# Nanobody substitutions against a DUF1064 protein

The target is a DUF1064 domain-containing protein from Erythrobacteraceae.

Target sequence: MKRYFARKTLCVHGHTHASSREASRCADLHLRERLGEITNLQVEPQFWFQIDGQPIKHLNGRRVGYKPDFTYTELPSQQDVAEDVKAKNGHMERDVPLRMAIFRHLFPHIELRVVK

Starting nanobody (both chains numbered sequentially): QVQLQESGGGLVQAGGSLRLSCAASERLSSLLSAGWFRQAPGREREFLAQIDFSSGRLYYAESVKDRTTISRDNAKNTVYLEMNNLNADDTGIYFCAARPKYRGPTGIPPRYWGQGTQVTVSS

All structures and binding outcomes here come from prediction, not measurement.

## 1. Gly104Ile/Ile108Val

In the binder's CDR3, Gly104 makes no lasting contact, while Ile108 rests against target Phe47, Thr71, Asp80 and Ile110. Do these substitutions sacrifice predicted binding strength?

Result: Yes, a great deal of it. The complex cannot be modelled reliably. Valine may underfill the site, or isoleucine may restrict the loop. The starting design remains the running best.

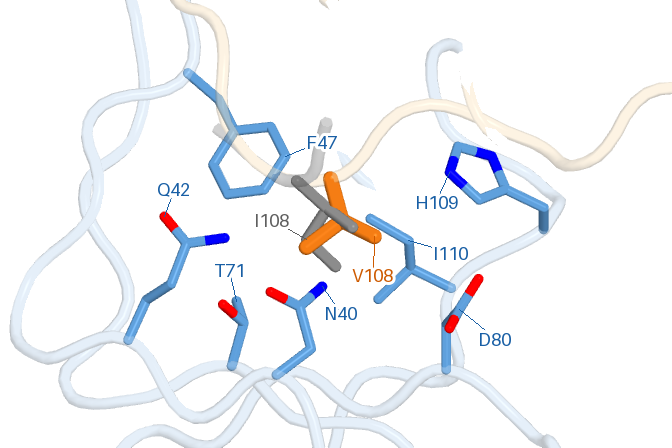
Ile108Val near target Phe47, Thr71 and Ile110, with the old side chain gray, the new one orange and target residues blue. Each close-up shows one of several predicted models, with close polar atoms joined by dashes; only those that persist from model to model count as bonds in the text.

## 2. Tyr59Arg/Pro105Val

CDR2's Tyr59 lies against target Gly36, Thr39 and Leu75. CDR3's Pro105 touches target Gln50 and hydrogen-bonds to Trp48, backbone to backbone. Is this variant predicted to bind less well than the running best?

Result: Yes, far less well. No dependable binding arrangement emerges. Charged arginine may be a poor replacement for a ring beside leucine, though valine could also contribute.

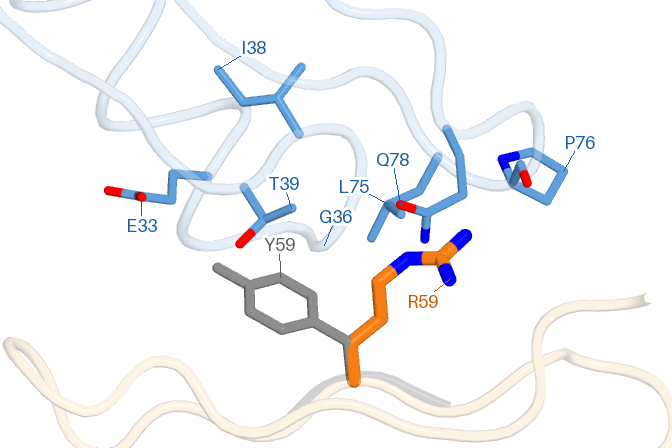
Tyr59Arg, overlaid on the earlier pose, near target Gly36, Thr39 and Leu75.

## 3. Tyr59Ala/Gly107Trp

Tyr59 covers the target's Leu75 patch, and the backbone of CDR3's Gly107 hydrogen-bonds to target Gln42 and Gln46. Does this pair leave predicted affinity intact?

Result: No, affinity drops sharply. The binder's placement becomes uncertain. Alanine removes the ring's surface, and tryptophan may crowd a close backbone approach.

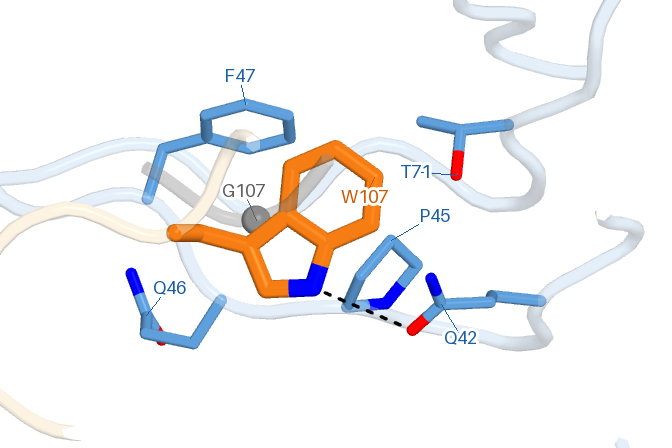
Gly107Trp beside target Gln42, Pro45, Gln46 and Phe47.

## 4. Ser33Ile/Arg99Ser

CDR1's Ser33 grazes target Asn40, and CDR3's Arg99 forms a salt bridge with target Asp80. Is it true, as my colleague thinks, that this variant is predicted to bind more poorly?

Result: Yes, much more poorly. The model finds no trustworthy complex. Serine cannot form the salt bridge, a plausible but unisolated cause.

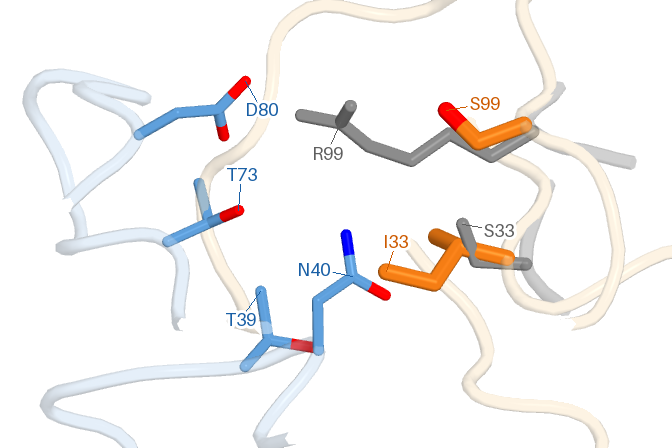
Ser33Ile/Arg99Ser, overlaid on the earlier pose, near target Asn40 and Asp80.

## 5. Pro105Tyr/Gly107Pro

Pro105 meets target Trp48 and Gln50, while Gly107 bonds to target Gln42 and Gln46. Does replacing both sacrifice predicted strength?

Result: No, strength improves, and this variant becomes the running best. Tyr105 keeps the Trp48 backbone bond and also reaches target Phe107. Pro107 trades glycine's hydrogen bonds for contact with target Pro45 and Phe47. Nearby, the binder's Ile108 backbone and Pro110 engage target His109. Added nonpolar contact and a stiffened position 107 may explain the gain.

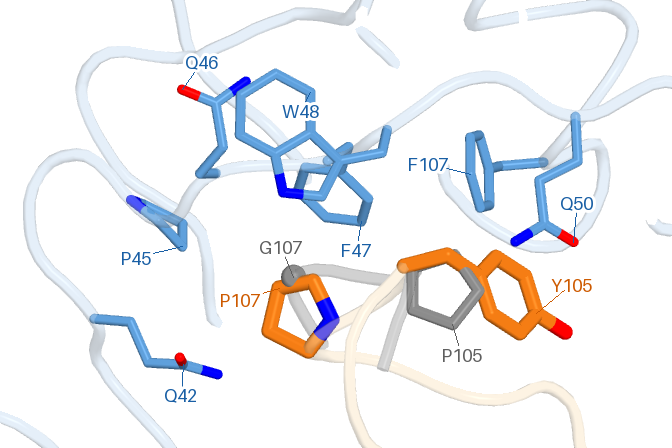
Pro105Tyr/Gly107Pro along target Pro45, Phe47, Trp48, Gln50 and Phe107.

## 6. Tyr105Leu/Pro107Tyr

Tyr105 touches target Trp48, Gln50 and Phe107, and Pro107 sits against target Pro45 and Phe47. Is this variant predicted to bind less well than the running best?

Result: Yes, by a wide margin. No reliable placement is found. Tyrosine at 107 is bulkier than proline and lacks its backbone constraint, which may unsettle the loop. Leucine's share is unknown.

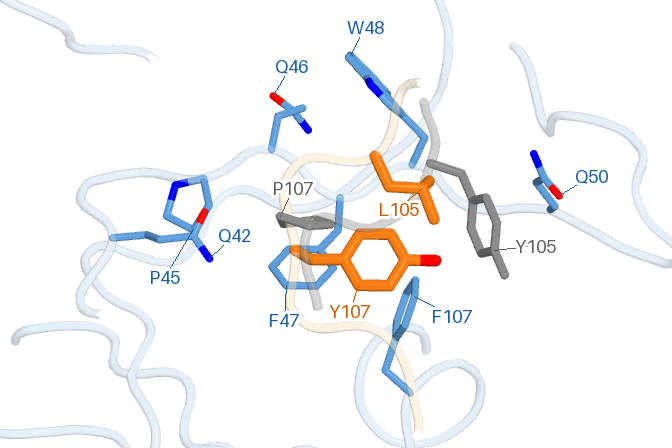
Tyr105Leu/Pro107Tyr, overlaid on the earlier pose, near target Pro45, Phe47 and Gln50.

## 7. Tyr105Phe/Pro109Ala

Tyr105 reaches target Gln50 and Phe107, while CDR3's Pro109 only brushes target His109. Do these substitutions leave predicted affinity intact?

Result: No, affinity falls steeply. Phe105 retains target Trp48 and Gln50 but loses Phe107, and Ala109 still brushes the histidine. So small a contact change hardly explains the loss; Pro109 may help shape the loop.

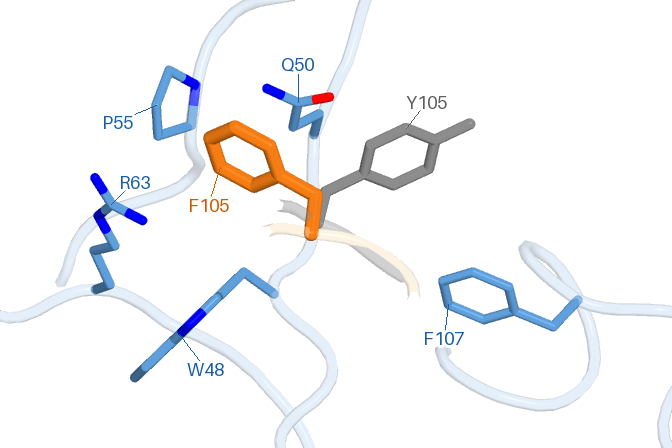
Tyr105Phe near target Trp48, Gln50 and Phe107.

## 8. Leu32Thr/Ser33Glu

Neither of these CDR1 residues has a persistent target contact in the running best. My colleague expects the variant to bind more poorly; does the prediction agree?

Result: No, it binds more strongly in the model and becomes the running best. Thr32 lightly touches target Asn40, while the binder's Glu33 makes no lasting contact. In CDR2, Gln50 gains a hydrogen bond to target Gln78, and Arg57 bonds to the backbone of target Glu33 and Arg34. The benefit may be indirect, through how the loops sit.

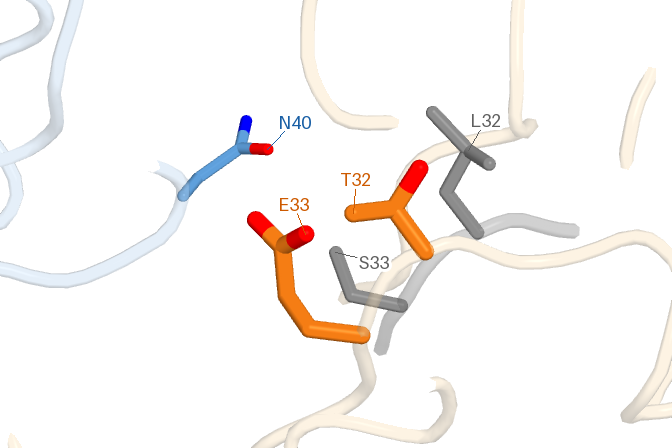
Leu32Thr/Ser33Glu near target Asn40.

## 9. Arg99Gln/Thr106Phe

Arg99 pairs with target Asp80, and CDR3's Thr106 nestles against target Phe47 and Phe107. Do these substitutions sacrifice predicted strength?

Result: Yes, severely. The binding arrangement is left unresolved. Glutamine, like serine earlier, lacks the charge to pair with aspartate, and phenylalanine may be too large for threonine's place.

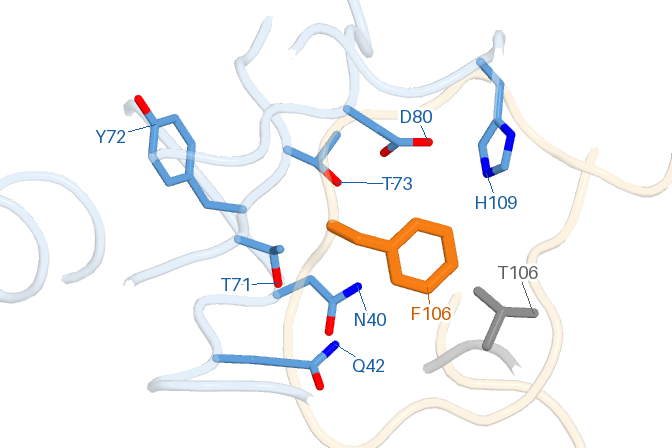
Thr106Phe, overlaid on the earlier pose, with target Gln42, Thr71, Asp80 and His109.

## 10. Glu33Asn/Pro107Gly

The binder's Glu33 has no stable contact. Pro107 now lies along target Pro45, Gln46 and Phe47, its backbone bonded to Gln42. Is this variant predicted to bind less well?

Result: Yes, far less well. No convincing complex forms. Restoring glycine removes proline's contact surface and rigidity, though losing the charge at 33 may matter too.

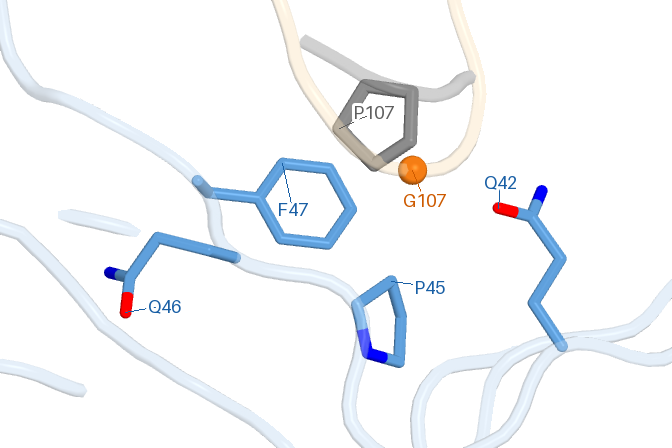
Pro107Gly beside target Gln42, Pro45, Gln46 and Phe47.

## 11. Tyr59Ser/Ile108Pro

Tyr59 covers target Gly36, Thr39 and Leu75. Ile108 fills the site around target Phe47 and Ile110, its backbone bonded to His109. Does this pair leave predicted affinity intact?

Result: No, affinity drops greatly, and the binder shifts. Ser59 loses contact, and Pro108 touches only target Gln42. Framework Arg45 picks up target His109, apparently too little to replace the lost nonpolar packing.

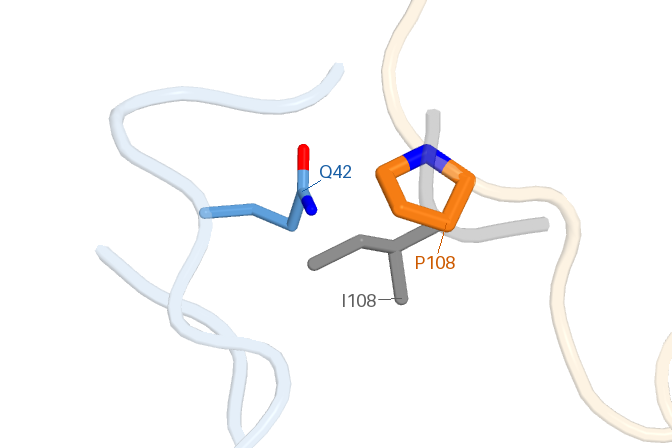
Ile108Pro near target Gln42, with the old binder overlaid on the new pose.

## 12. Arg57Tyr/Thr106Asn

Arg57 bonds to the backbone of target Glu33 and Arg34, and Thr106 touches target Phe47 and Phe107. Is my colleague right that this variant is predicted to bind more poorly?

Result: Yes, your colleague is right. Tyr57 makes no lasting contact, and Asn106 keeps target Phe107 but loses Phe47. Asparagine lacks threonine's methyl group, which probably suits these aromatic neighbours.

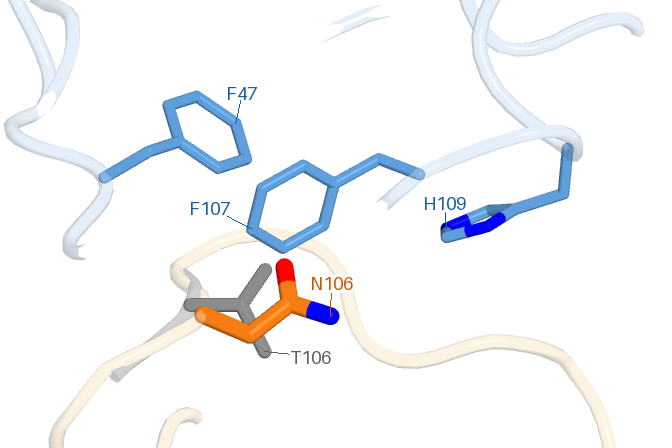
Thr106Asn near target Phe47, Phe107 and His109.

## 13. Pro107Val/Pro110Leu

Pro107 lines target Gln42 and Pro45 through Phe47, while CDR3's Pro110 leans on target His109. Does replacing both sacrifice predicted strength?

Result: Yes, heavily, and the binder moves. Val107 merely grazes target Gln42, Leu110 meets target Phe47 and Ile110, and the binder's Arg57 loses its hydrogen bonds. The prolines may hold CDR3 in register.

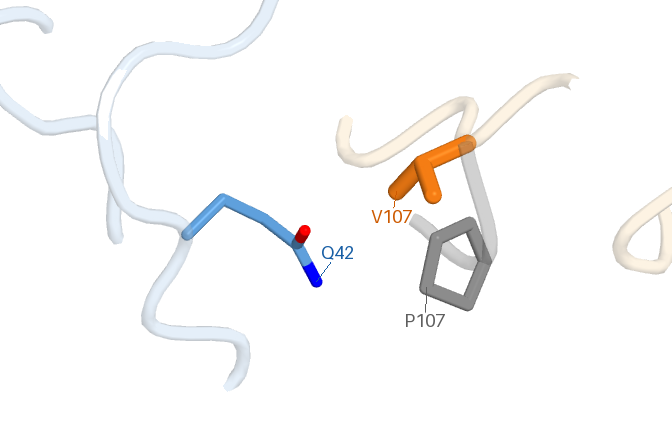
Pro107Val near target Gln42, with the old binder overlaid on the new pose.

## 14. Tyr59Ser/Pro107Gln

Tyr59 rests on the target's Leu75 patch, and Pro107 on the stretch around target Gln46. Is this variant predicted to bind less well than the running best?

Result: Yes, much less well. Gln107 keeps target Pro45 and Phe47 and bonds to the Gln46 backbone, but the Gln42 bond goes. Ser59 again loses contact, suggesting that a small polar residue cannot replace the ring.

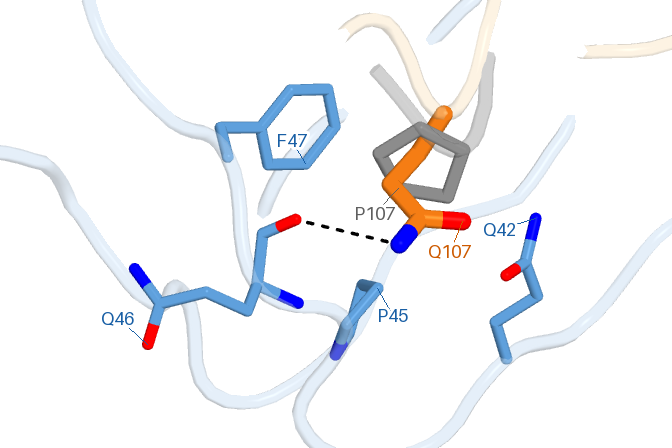
Pro107Gln beside target Gln42, Pro45, Gln46 and Phe47.

## 15. Gln50Lys/Tyr105Trp

The binder's Gln50 hydrogen-bonds to target Gln78, and Tyr105 meets target Trp48, Gln50 and Phe107. Do these substitutions leave predicted affinity intact?

Result: Yes, affinity is about the same, and the running best stays. Lys50 preserves the Gln78 bond, and Trp105 keeps tyrosine's partners. The binder's Arg57 loses its hydrogen bonds, so these may not be essential.

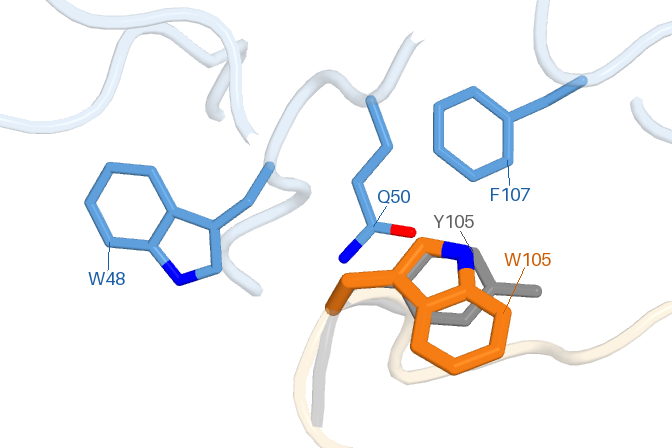
Tyr105Trp near target Trp48, Gln50 and Phe107.

## 16. Pro109Ala/Arg111His

Pro109 skims target His109, while CDR3's Arg111 bonds to both the side chain and backbone of target Gln78. My colleague expects poorer binding; does the prediction agree?

Result: Yes, it is far poorer. His111 still contacts target Gln78 but misses its backbone, and Ala109 brushes target Asp80 and His109. Histidine may be too short, but both variants carrying Pro109Ala fare badly, which also implicates loop shape.

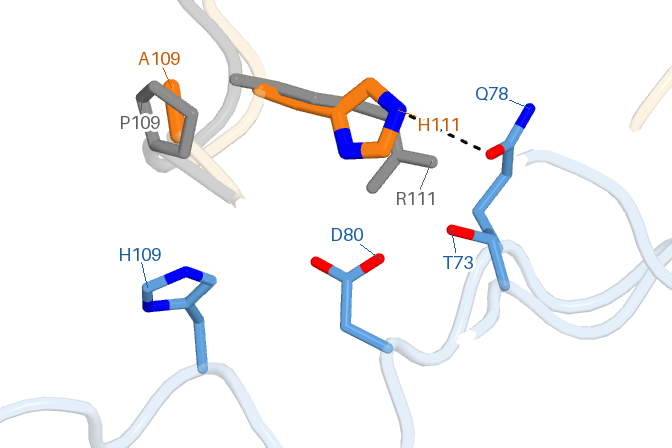
Pro109Ala/Arg111His near target Gln78, Asp80 and His109.

## 17. Tyr105Val/Pro107Tyr

Tyr105 reaches target Trp48, Gln50 and Phe107, and Pro107 bonds to target Gln42 beside Pro45, Gln46 and Phe47. Does this pair sacrifice predicted strength?

Result: Yes, substantially. Val105 retains target Trp48 and Gln50 but loses Phe107. Tyr107 touches all of proline's partners, yet lacks the Gln42 hydrogen bond. Backbone geometry may matter more here than side-chain coverage.

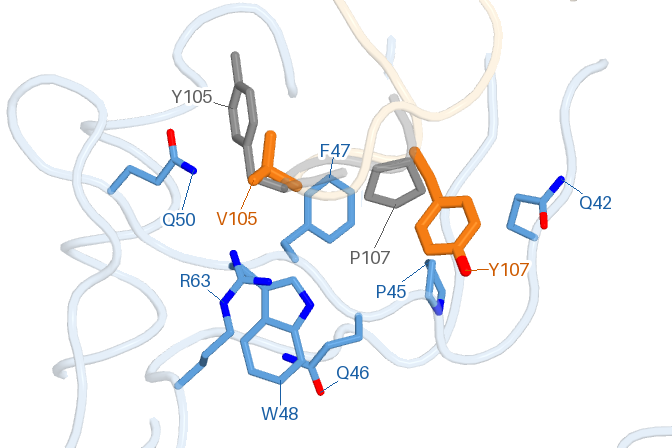
Tyr105Val/Pro107Tyr along target Gln42, Phe47, Trp48 and Gln50.

## 18. Tyr105Gly/Ile108Met

Tyr105's ring touches target Gln50 and Phe107, and Ile108 sits among target Phe47, Thr71, Asp80 and Ile110. Is this variant predicted to bind less well than the running best?

Result: No, it binds better in the model and becomes the running best. Gly105 keeps only the backbone bond to target Trp48, so the ring is dispensable here. Met108 retains isoleucine's contacts and adds target Tyr72. Its longer, flexible chain may fill the site better, though glycine could also relax the loop.

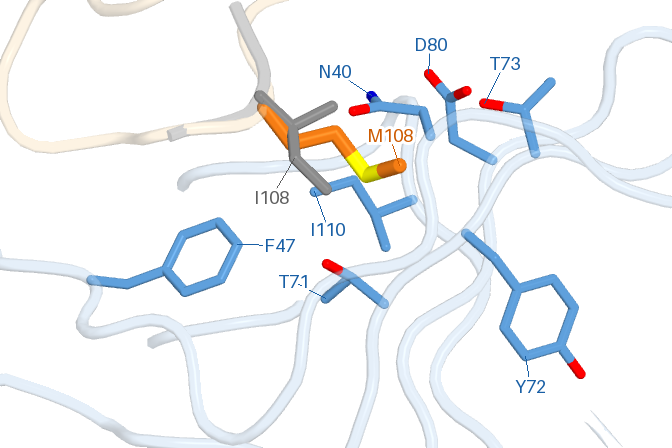
Ile108Met among target Phe47, Thr71, Tyr72, Asp80 and Ile110.

## 19. Arg57Tyr/Thr106Trp

Arg57 bonds to the backbone of target Glu33 and Arg34, while Thr106 touches target Phe47 and Phe107. Do these substitutions leave predicted affinity intact?

Result: No, affinity drops sharply. Tyr57 again loses contact. Trp106 bonds to the target's Trp48 backbone and keeps Phe107, but gives up Phe47. The fall is steeper than with Arg57Tyr/Thr106Asn, hinting that bulk at 106 hurts, although the parent designs differ.

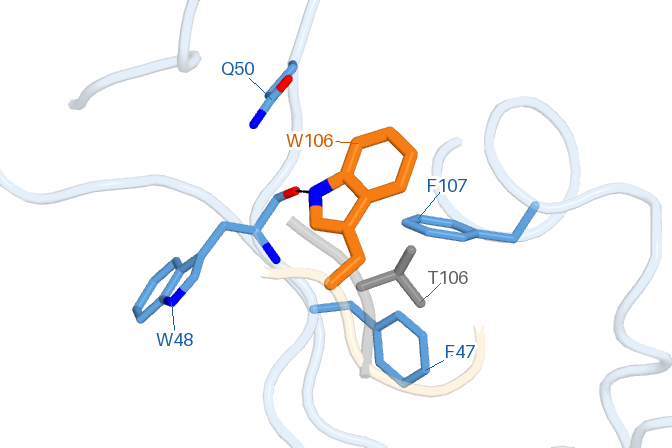
Thr106Trp near target Phe47, Trp48, Gln50 and Phe107.

## What does this target want from a binder?

The overall best is variant 18, which carries Leu32Thr/Ser33Glu/Pro105Gly/Gly107Pro/Ile108Met relative to the start. It is predicted to bind far better than the starting nanobody, with a confidently modelled interface.

Final sequence: QVQLQESGGGLVQAGGSLRLSCAASERLSSLTEAGWFRQAPGREREFLAQIDFSSGRLYYAESVKDRTTISRDNAKNTVYLEMNNLNADDTGIYFCAARPKYRGGTPMPPRYWGQGTQVTVSS

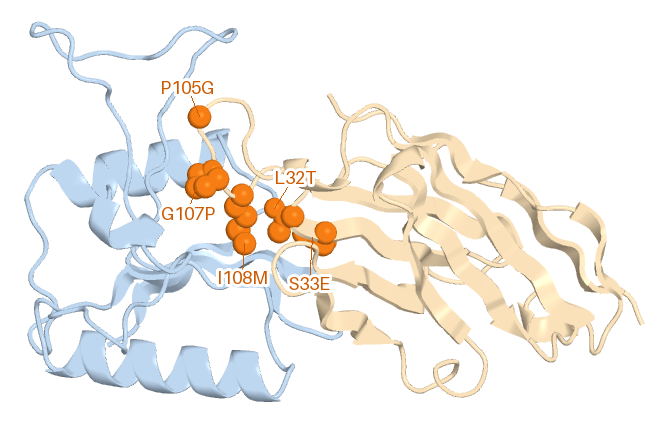
The final complex, with the target pale blue, the binder pale orange and side chains that differ from the start as orange spheres.

Every variant changes two positions, so preferences for single residues are inferences. The predictions favor a CDR3 that gathers compact Thr106, rigid Pro107 and a long nonpolar residue at 108, best of all methionine, around target Phe47. Position 105 supplies a backbone bond to target Trp48. Glycine, tyrosine and tryptophan all appear there in well-performing designs, while valine, leucine and phenylalanine appear only in poor ones.

Around this core, the predictions favor Arg99 for its charge pairing with target Asp80, and Arg111 with framework Phe37 and Phe47 against target Gln78. They also favor aromatic Tyr59 over target Thr39 and Leu75, Arg57 toward the backbone of target Glu33 and Arg34, and the polar CDR1 pair Thr32 and Glu33 near target Asn40.

The changes to avoid, on these predictions, are removing the ring at binder position 59 or the charge at 99, enlarging 106, shortening 108, and replacing the prolines at 107, 109 and 110.